Engineer: The target is a DsrE family protein from unclassified Allobranchiibius: MRIPDDQDPSVVMHLPDQTTLAAGLLSATNMRRELGQETVIEIVVQGAAVRHLCNDSDLSSTIKKTLLHGCTVAACGNSLRAQNLDPQLLIDGINVVPSAVAYVAQRQWRGAAYVRL

The starting antibody Fv, numbered sequentially along each chain, is: VH: EVQLVESGPSLVKPSQTLSLTCSVTGDSSTDNYWNWIRKFPGNKLEFMGYIVYDGYTRYKPSLKSRISITRDTSKNQYFLQLNSVTAEDTATYYCARGRLNASRRGFVFDYWGQGTSVTVSS VL: DIQMTQTTSSLSASLGDGITISCRASQDIDNLLNWYQQKPDGTVKLLIYYTSSLASGVPSRFSGSGSGTDYSLTISNLEQEDIATYFCQQRHGNTMTFGGGTKLEIK

Computed backbone of the complex, before any changes:
């Protein structure tokens, strides 16, 4: 098994349910401040929490600020389908990955630090 | 319609600070990135950095020790300072509006100024 | 850093022709590739975002394609107003880099 090269430090923050989404977004902003602009910070959202990633969400302004501060946000495609959510309703800049848990595993294989709230 | 206009000196001596202003009209939204981009002789474009509505900045790492981007929201302007310039900083400097695009998952520079030519020479 | 290469620095073509401009990334950029047009007067406009999506007001004779590391801008039915330099630009992860540009001239 080959160990991936670590060129930039990276974090994948896994938010598997809606109860931690707001706290997770705040924590990502704090991580950006403490870890610097070179750190890759990815927020991966799955389950019913993906409903809050749409333009009409009460969290939309918080999500937009997180994106403006250079973090990325990914929605689980399987979760979007399970929630009957059209990906076109997502806030601009949110990525869709086929499976949140697979994406998180792949990021860890490449050396990302795993954070779960 | 969004318009961006660069202004500032066209000639700066080596070791001095380059200071440029971008004046923005037609946009006051909080979703935008306000960028500086430069084009070197030979058509090489380089992203330099941006500032967002709450004052958060992000800089190209190679410039981080010399660059400062600030803003004056009351005048709808933002500014570039680049310290300790050399002849290698000779370029056309553009301000540009950045957005996360509507079809998802991309950062675009959708409005650009006309650019201002800056020469660094003794 | 992800390097973006446009191997053709200039092209010459006739009105009404079609042309294709290539752009290659040093690694997979997951279709996060934009195209910009810079007119001779210095004006810069976004043409294409996310590989193939046309920006507002861009004529349908412009199209984009590609995946992975290889991307193309195609201009069909060339018009005089298409005289410009065309730049690709990637935004993957934390980096934003541009290709070296391809200058289009019309004979």
């Amino acid at each position: 098994m080959r160990i991936p090269d670590d060129q930039d430090p990276s974090v994948v923050m896994h938010l598997p349910d809606q109860t931690t989404l707001a706290a997770g977004l705040l924590s990502a902003t704090n991580m950006r401040r403490e870890l610097g602009q070179e750190t890759v910070i990815e927020i991966v959202v799955q389950g019913a929490a993906v409903r809050h990633l749409c333009n009409d969400s009460d969290l939309s302004s918080t999500i937009k600020k997180t994106l403006l501060h250079g973090c990325t946000v990914a929605a689980c495609g399987n979760s979007l389908r399970a929630q009957n959510l059209d990906p076109q309703l997502l806030i601009d800049g949110i990525n869709v990955v086929p499976s949140a848990v697979a994406y998180v595993a792949q990021r860890q294989w490449r050396g990302a630090a795993y954070v779960r709230l | 319609e969004v318009q961006l206009v660069e202004s500032g000196p066209s000639l700066v001596k080596p070791s001095q600070t380059l200071s440029l202003t971008c004046s923005v009209t037609g946009d006051s939204s909080t979703d935008n990135y306000w960028n500086w981009i430069r084009k070197f002789p030979g058509n090489k474009l380089e992203f330099m950095g941006y500032i967002v509505y709450d004052g958060y900045t992000r800089y190209k790492p190679s410039l981080k020790s010399r660059i400062s981007i600030t803003r004056d929201t009351s005048k709808n302007q933002y500014f570039l300072q680049l310290n300790s310039v050399t002849a290698e900083d000779t370029a056309t400097y553009y301000c540009a509006r950045g957005r996360l695009n509507a079809s998802r998952r991309g950062f675009v520079f959708d409005y650009w100024g006309q650019g201002t030519s800056v020469t660094v020479s003794s | 850093d992800i390097q973006m290469t446009q191997t053709t620095s200039s092209l010459s073509a006739s009105l009404g022709d079609g042309i294709t401009i290539s752009c290659r990334a040093s690694q997979d950029i997951d279709n996060l590739l934009n195209w910009y047009q810079q007119k001779p007067d210095g004006t810069v406009k976004l043409l294409i975002y996310y590989t193939s999506s046309l920006a507002s007001g861009v004529p349908s004779r412009f199209s984009g394609s590609g995946s992975g590391t290889d991307y193309s801008l195609t201009i069909s039915n060339l018009e005089q107003e298409d005289i410009a330099t065309y730049f690709c630009q990637q935004r993957h992860g934390n980096t934003m880099t541009f290709g070296g540009g391809t200058k289009l001239e019309i004979k």

Analyst: All structures and outcomes here come from computation, not from experiment.

Engineer: What comes of changing heavy tyrosine 56 to histidine and heavy tyrosine 59 to leucine?

Analyst: Heavy Tyr56 rests against target Arg32 and His69 and hydrogen-bonds to the His69 backbone, while the heavy Tyr59 backbone bonds to target Gln37. This variant is expected to be a much weaker binder. No reliable pose emerges, and neither substitution can be blamed alone.

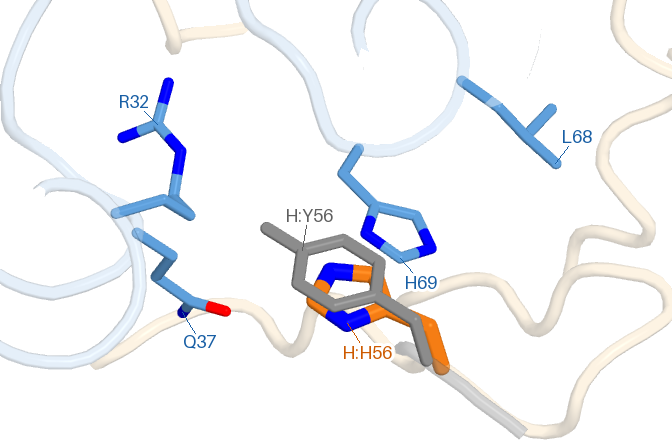
Heavy tyrosine 56 (gray) to histidine (orange), with target Arg32, Gln37, Leu68 and His69 in blue. These views use one predicted model apiece and draw its polar contacts as dashes; the text follows the consensus of the predictions, so the two can differ.

Engineer: And heavy aspartate 31 to glutamine with heavy tyrosine 56 to asparagine?

Analyst: Heavy Asp31 only grazes target Lys64 and Leu68, whereas Tyr56 holds target His69. The pair is predicted to diminish binding sharply, leaving no dependable pose. Losing the tyrosine ring is the likelier cause.

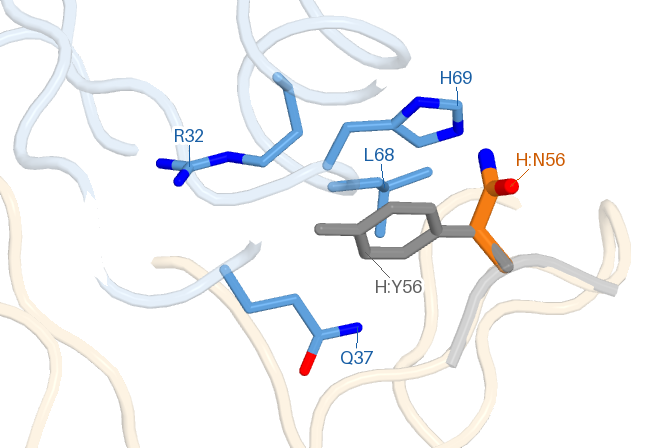
Heavy tyrosine 56 to asparagine, overlaid on the baseline pose near target Arg32 and His69.

Engineer: What about heavy serine 103 to asparagine?

Analyst: This CDR-H3 serine has no lasting target contact. The substitution is predicted to boost binding and becomes the baseline. Asparagine makes no steady contact either, but neighboring heavy Arg104 now meets target Ile94, suggesting an indirect effect on the loop.

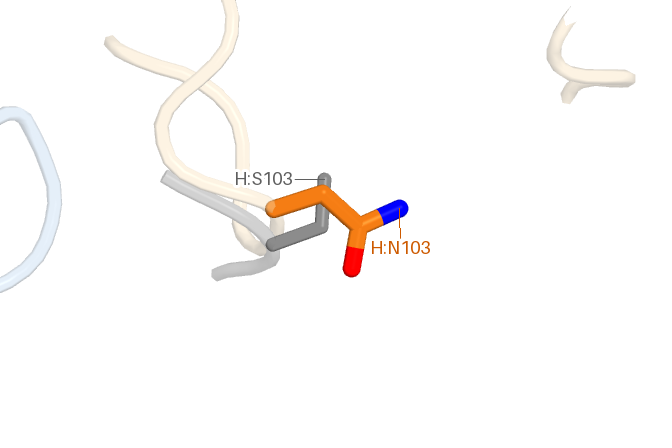
Heavy serine 103 to asparagine.

Engineer: Next door, heavy alanine 102 to valine?

Analyst: The alanine brushes target Asp92. With valine, the antibody is expected to be a weaker binder. It presses against Asp92 and the pose moves, perhaps because its branched shape fits poorly.

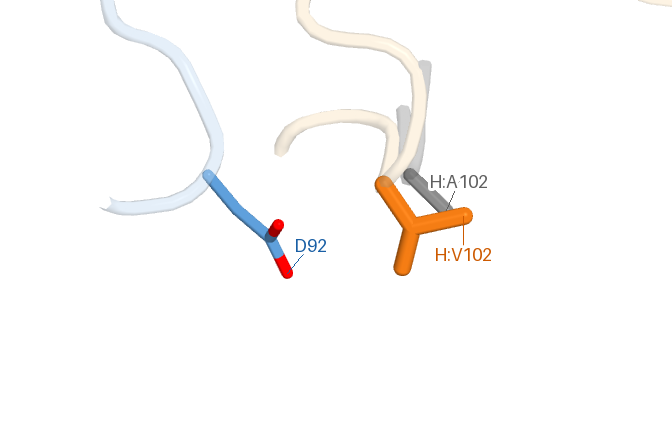
Heavy alanine 102 to valine, beside target Asp92.

Engineer: How does heavy tyrosine 53 to glutamate fare?

Analyst: This CDR-H2 ring lies on target Leu68. Replacing it is predicted to diminish binding. Glutamate finds no stable partner, and heavy Tyr33 loses its bond to the target Leu67 backbone, although heavy Asp31 gains a salt bridge to target Lys64. A carboxylate probably suits the hydrophobic leucine poorly.

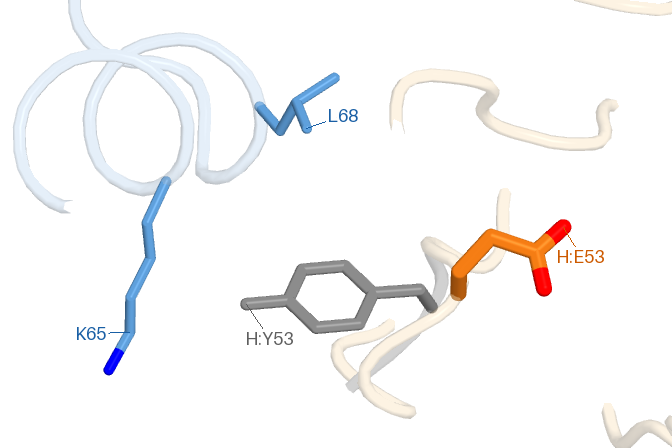
Heavy tyrosine 53 to glutamate, with target Lys65 and Leu68.

Engineer: Suppose we pair heavy tyrosine 33 to aspartate with heavy tyrosine 50 to leucine?

Analyst: Heavy Tyr33 bonds to the target Leu67 backbone and leans on Leu68, while heavy Tyr50 skims target Leu68 and Gly70. A weaker binder is expected. The aspartate hardly reaches Leu68, the leucine has no steady contact, and the antibody shifts. Both replacements may be too short, and new contacts elsewhere do not compensate.

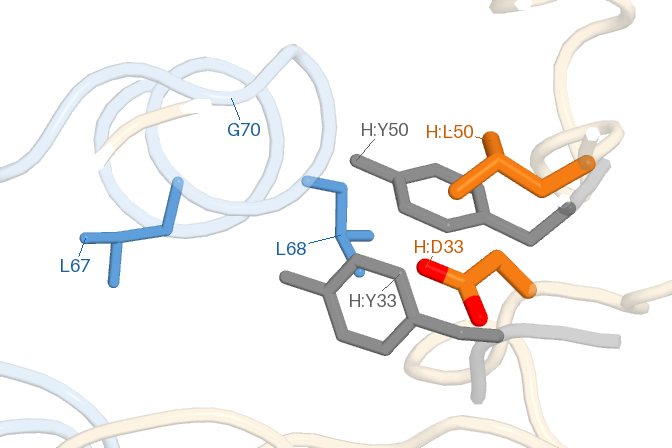
Heavy tyrosine 33 to aspartate and tyrosine 50 to leucine, with target Leu67, Leu68 and Gly70.

Engineer: What does heavy tyrosine 56 to methionine do alone?

Analyst: It removes the ring lying against target Arg32 and His69, and is predicted to diminish binding greatly. No convincing pose remains, which suggests that a flexible hydrophobic chain cannot replace a broad, flat ring.

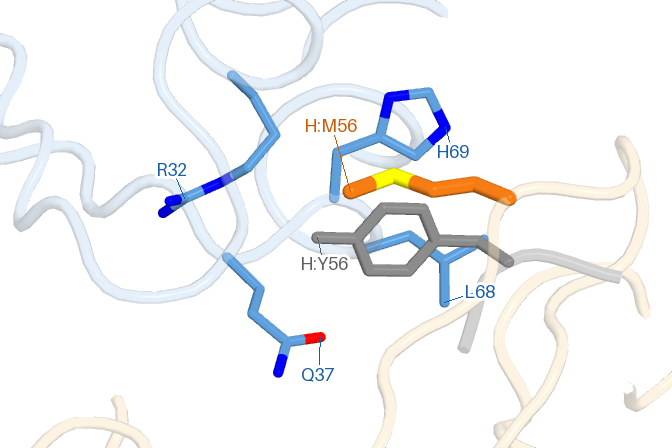
Heavy tyrosine 56 to methionine, near target Arg32 and His69.

Engineer: And heavy tyrosine 56 to serine?

Analyst: The same contacts are at stake, including the bond to the target His69 backbone. Again a far weaker binder is expected, without a reliable pose. A hydroxyl on so short a side chain is apparently insufficient.

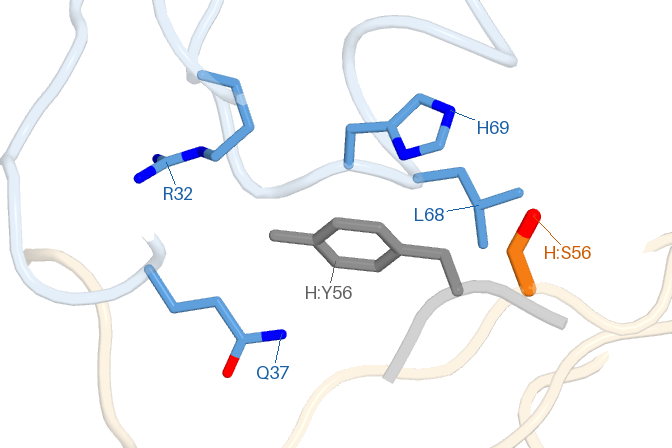
Heavy tyrosine 56 to serine, near target Arg32 and His69.

Engineer: What follows from heavy asparagine 101 to isoleucine?

Analyst: The asparagine lightly touches target Asp92 and Gly93. This variant is expected to be a stronger binder and is the new baseline. Heavy Ile101 bonds backbone to backbone with target Gly93. Heavy Leu100 gains contact with target Asp92, and heavy Arg105 with target Thr72, though heavy Arg104 stops packing against target Ile94. Isoleucine may favor a loop shape that aligns the backbones.

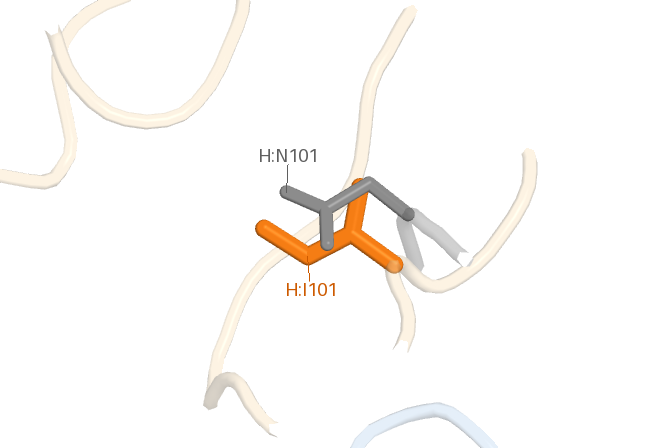
Heavy asparagine 101 to isoleucine.

Engineer: Then heavy arginine 58 to aspartate, plus heavy isoleucine 101 to leucine?

Analyst: Heavy Arg58 lies against target Gln37 and bonds to its backbone, close to the like charge of target Arg32. Heavy Ile101 has its bond to target Gly93. The combination is predicted to diminish binding severely. Aspartate might seem a good partner for Arg32, but no trustworthy pose emerges, and either substitution could be responsible.

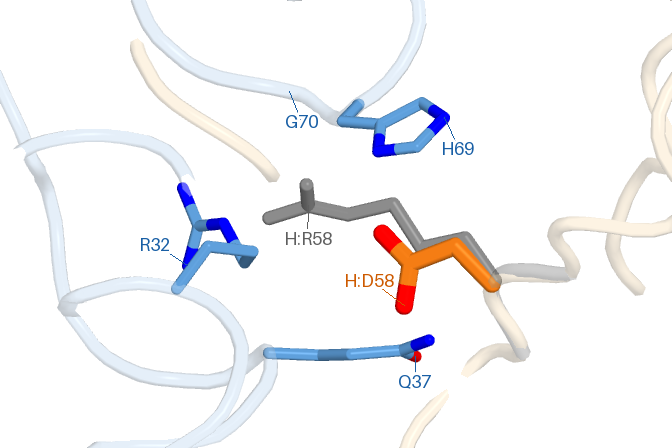
Heavy arginine 58 to aspartate, overlaid on the baseline pose near target Arg32 and Gln37.

Engineer: How about heavy phenylalanine 109 to methionine with light histidine 92 to tyrosine?

Analyst: Neither original residue consistently reaches the target. Together the substitutions are predicted to boost binding, and both join the baseline. Light Tyr92 hydrogen-bonds to target Arg107 and Arg110, while heavy Met109 makes no steady contact. Heavy Asn103 also gains a backbone bond with target Val96, and heavy Tyr56 a bond to target Gln37. The new tyrosine's reach plausibly helps, but its effect is not isolated.

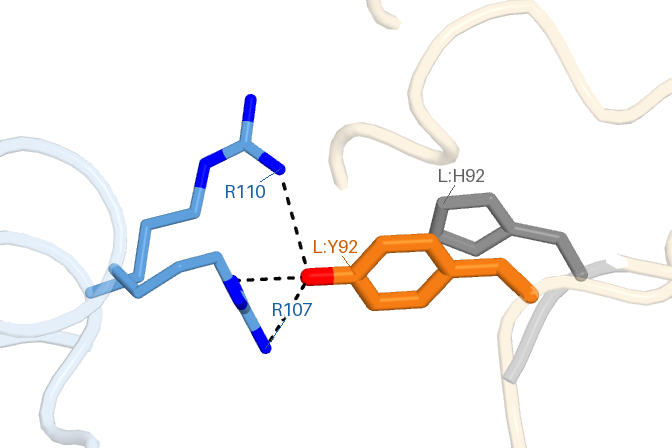
Light histidine 92 to tyrosine, with target Arg107 and Arg110.

Engineer: And heavy tyrosine 33 to arginine with light aspartate 30 to glutamate?

Analyst: Heavy Tyr33 contacts target Leu68 and the Leu67 backbone, and light Asp30 forms a salt bridge with target Arg110. A stronger binder is expected, so both carry forward. Heavy Arg33 lies along target Leu68 and bonds to its backbone, while light Glu30 bridges to both target Arg107 and Arg110. Heavy Phe107 gains contact with Leu68 as heavy Tyr53 loses it. Longer reach may help at either substituted position.

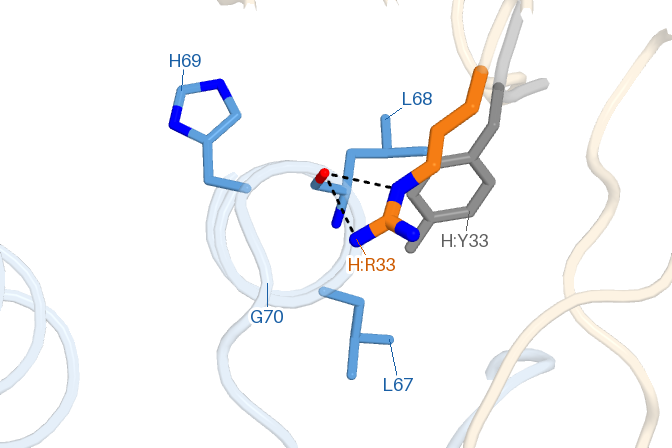
Heavy tyrosine 33 to arginine, beside target Leu67 and Leu68.

Engineer: What happens with heavy arginine 105 to phenylalanine?

Analyst: The arginine forms a salt bridge with target Glu42 and contacts Thr72 and Asn95, though it sits near target Arg107. The substitution is predicted to diminish binding. Phenylalanine keeps that packing and adds target Ala74 and Tyr103, but the salt bridge goes, as do hydrogen bonds elsewhere to target Pro87 and Asp8. Those polar interactions probably outweigh the extra packing.

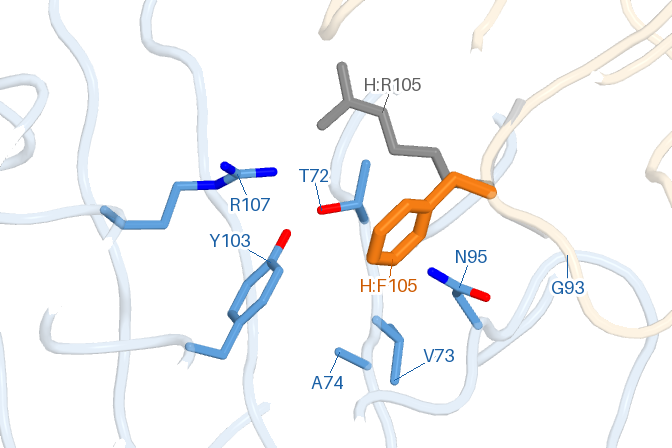
Heavy arginine 105 to phenylalanine, among target Thr72, Ala74, Asn95 and Tyr103.

Engineer: What about heavy alanine 102 to proline?

Analyst: The alanine still just brushes target Asp92. Predicted binding is essentially unchanged, and the baseline stays. Proline sits against Asp92 as valine does, so that contact alone seems not to decide the outcome.

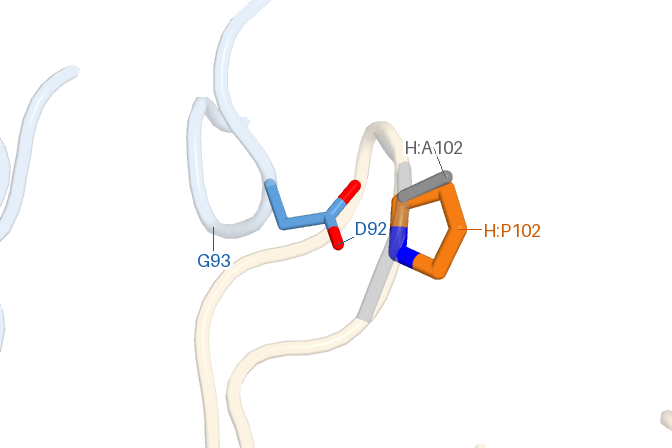
Heavy alanine 102 to proline, with target Asp92 and Gly93.

Engineer: And heavy arginine 58 to phenylalanine with light glutamate 30 to aspartate?

Analyst: Heavy Arg58 holds target Gln37, and light Glu30 pairs with target Arg107 and Arg110. A comparable binder is expected, and neither substitution is kept. Phenylalanine retains the Gln37 packing without the hydrogen bond, and aspartate bridges only to Arg110. New bonds from light Asn94 to the target backbone at Gln37 and Thr39 may offset the losses.

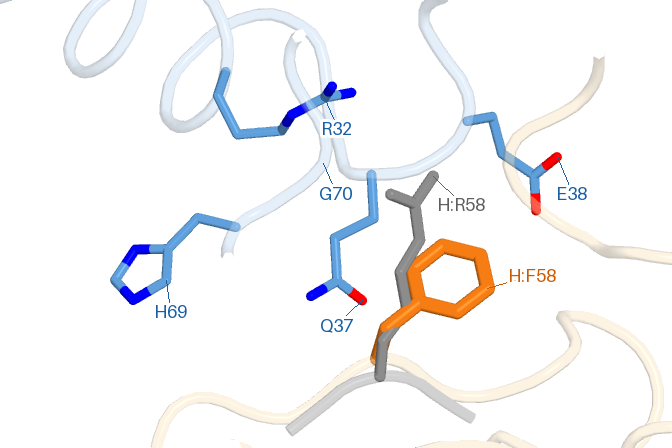
Heavy arginine 58 to phenylalanine, near target Arg32, Gln37 and Glu38.

Engineer: How do heavy tyrosine 56 to phenylalanine and heavy arginine 104 to leucine fare together?

Analyst: Heavy Tyr56 rests on target His69 and bonds to its backbone and to Gln37. Heavy Arg104 shares a backbone bond with target Ile94. Binding is predicted to hold about level, so the baseline stands. Phenylalanine loses the hydrogen bonds but stays on His69, while leucine only grazes target Gly93 and Ile94. This suggests the ring matters more than its hydroxyl.

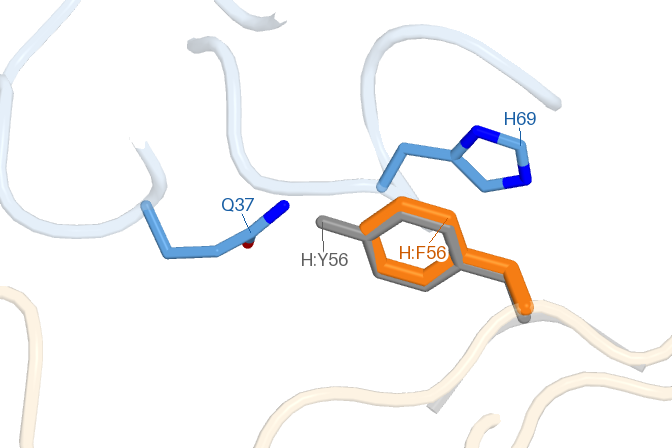
Heavy tyrosine 56 to phenylalanine, with target Gln37 and His69.

Engineer: And light methionine 96 to leucine?

Analyst: This CDR-L3 methionine has no persistent target contact. The variant is expected to bind similarly and is not adopted. Leucine also stays off the target, and the contact changes elsewhere appear to add up to little.

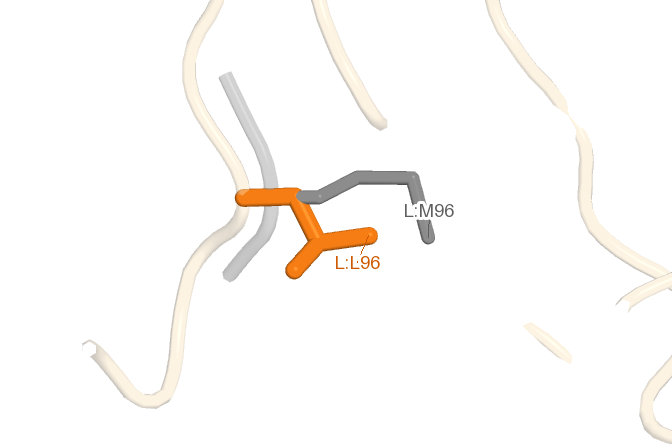
Light methionine 96 to leucine.

Engineer: Which design comes out best overall?

Analyst: It carries heavy tyrosine 33 to arginine, asparagine 101 to isoleucine, serine 103 to asparagine and phenylalanine 109 to methionine, with light aspartate 30 to glutamate and histidine 92 to tyrosine. It is expected to be a much stronger binder than the start, and its sequence is: VH: EVQLVESGPSLVKPSQTLSLTCSVTGDSSTDNRWNWIRKFPGNKLEFMGYIVYDGYTRYKPSLKSRISITRDTSKNQYFLQLNSVTAEDTATYYCARGRLIANRRGFVMDYWGQGTSVTVSS VL: DIQMTQTTSSLSASLGDGITISCRASQDIENLLNWYQQKPDGTVKLLIYYTSSLASGVPSRFSGSGSGTDYSLTISNLEQEDIATYFCQQRYGNTMTFGGGTKLEIK

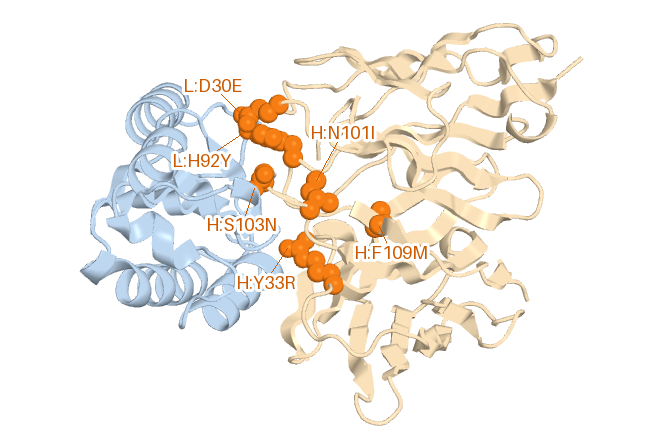
The final complex, with the target pale blue, the binder pale orange and the substituted side chains as orange spheres.

Engineer: So what does this target want from a binder?

Analyst: The predictions favor a six-membered aromatic ring at heavy 56, against target His69. Around target Leu68, they favor side chains long enough to pack and reach its backbone, as with heavy Arg33 alongside Tyr50 and Val52. In CDR-H3, heavy Ile101, Asn103 and Arg104 pair through their backbones with target Gly93, Val96 and Ile94, so loop shape probably matters. Complementary charges complete the interface, with heavy Arg105 facing target Glu42 and an acidic light 30 facing target Arg110. Light Tyr92's role is less certain, since its hydrogen bonds do not persist in the final model.

The predictions argue against small or flexible replacements at heavy 56, glutamate at heavy 53, valine at heavy 102, and trading heavy Arg105's charge for a ring. Aspartate at heavy 33 or 58 is also suspect, though each appears only alongside another substitution.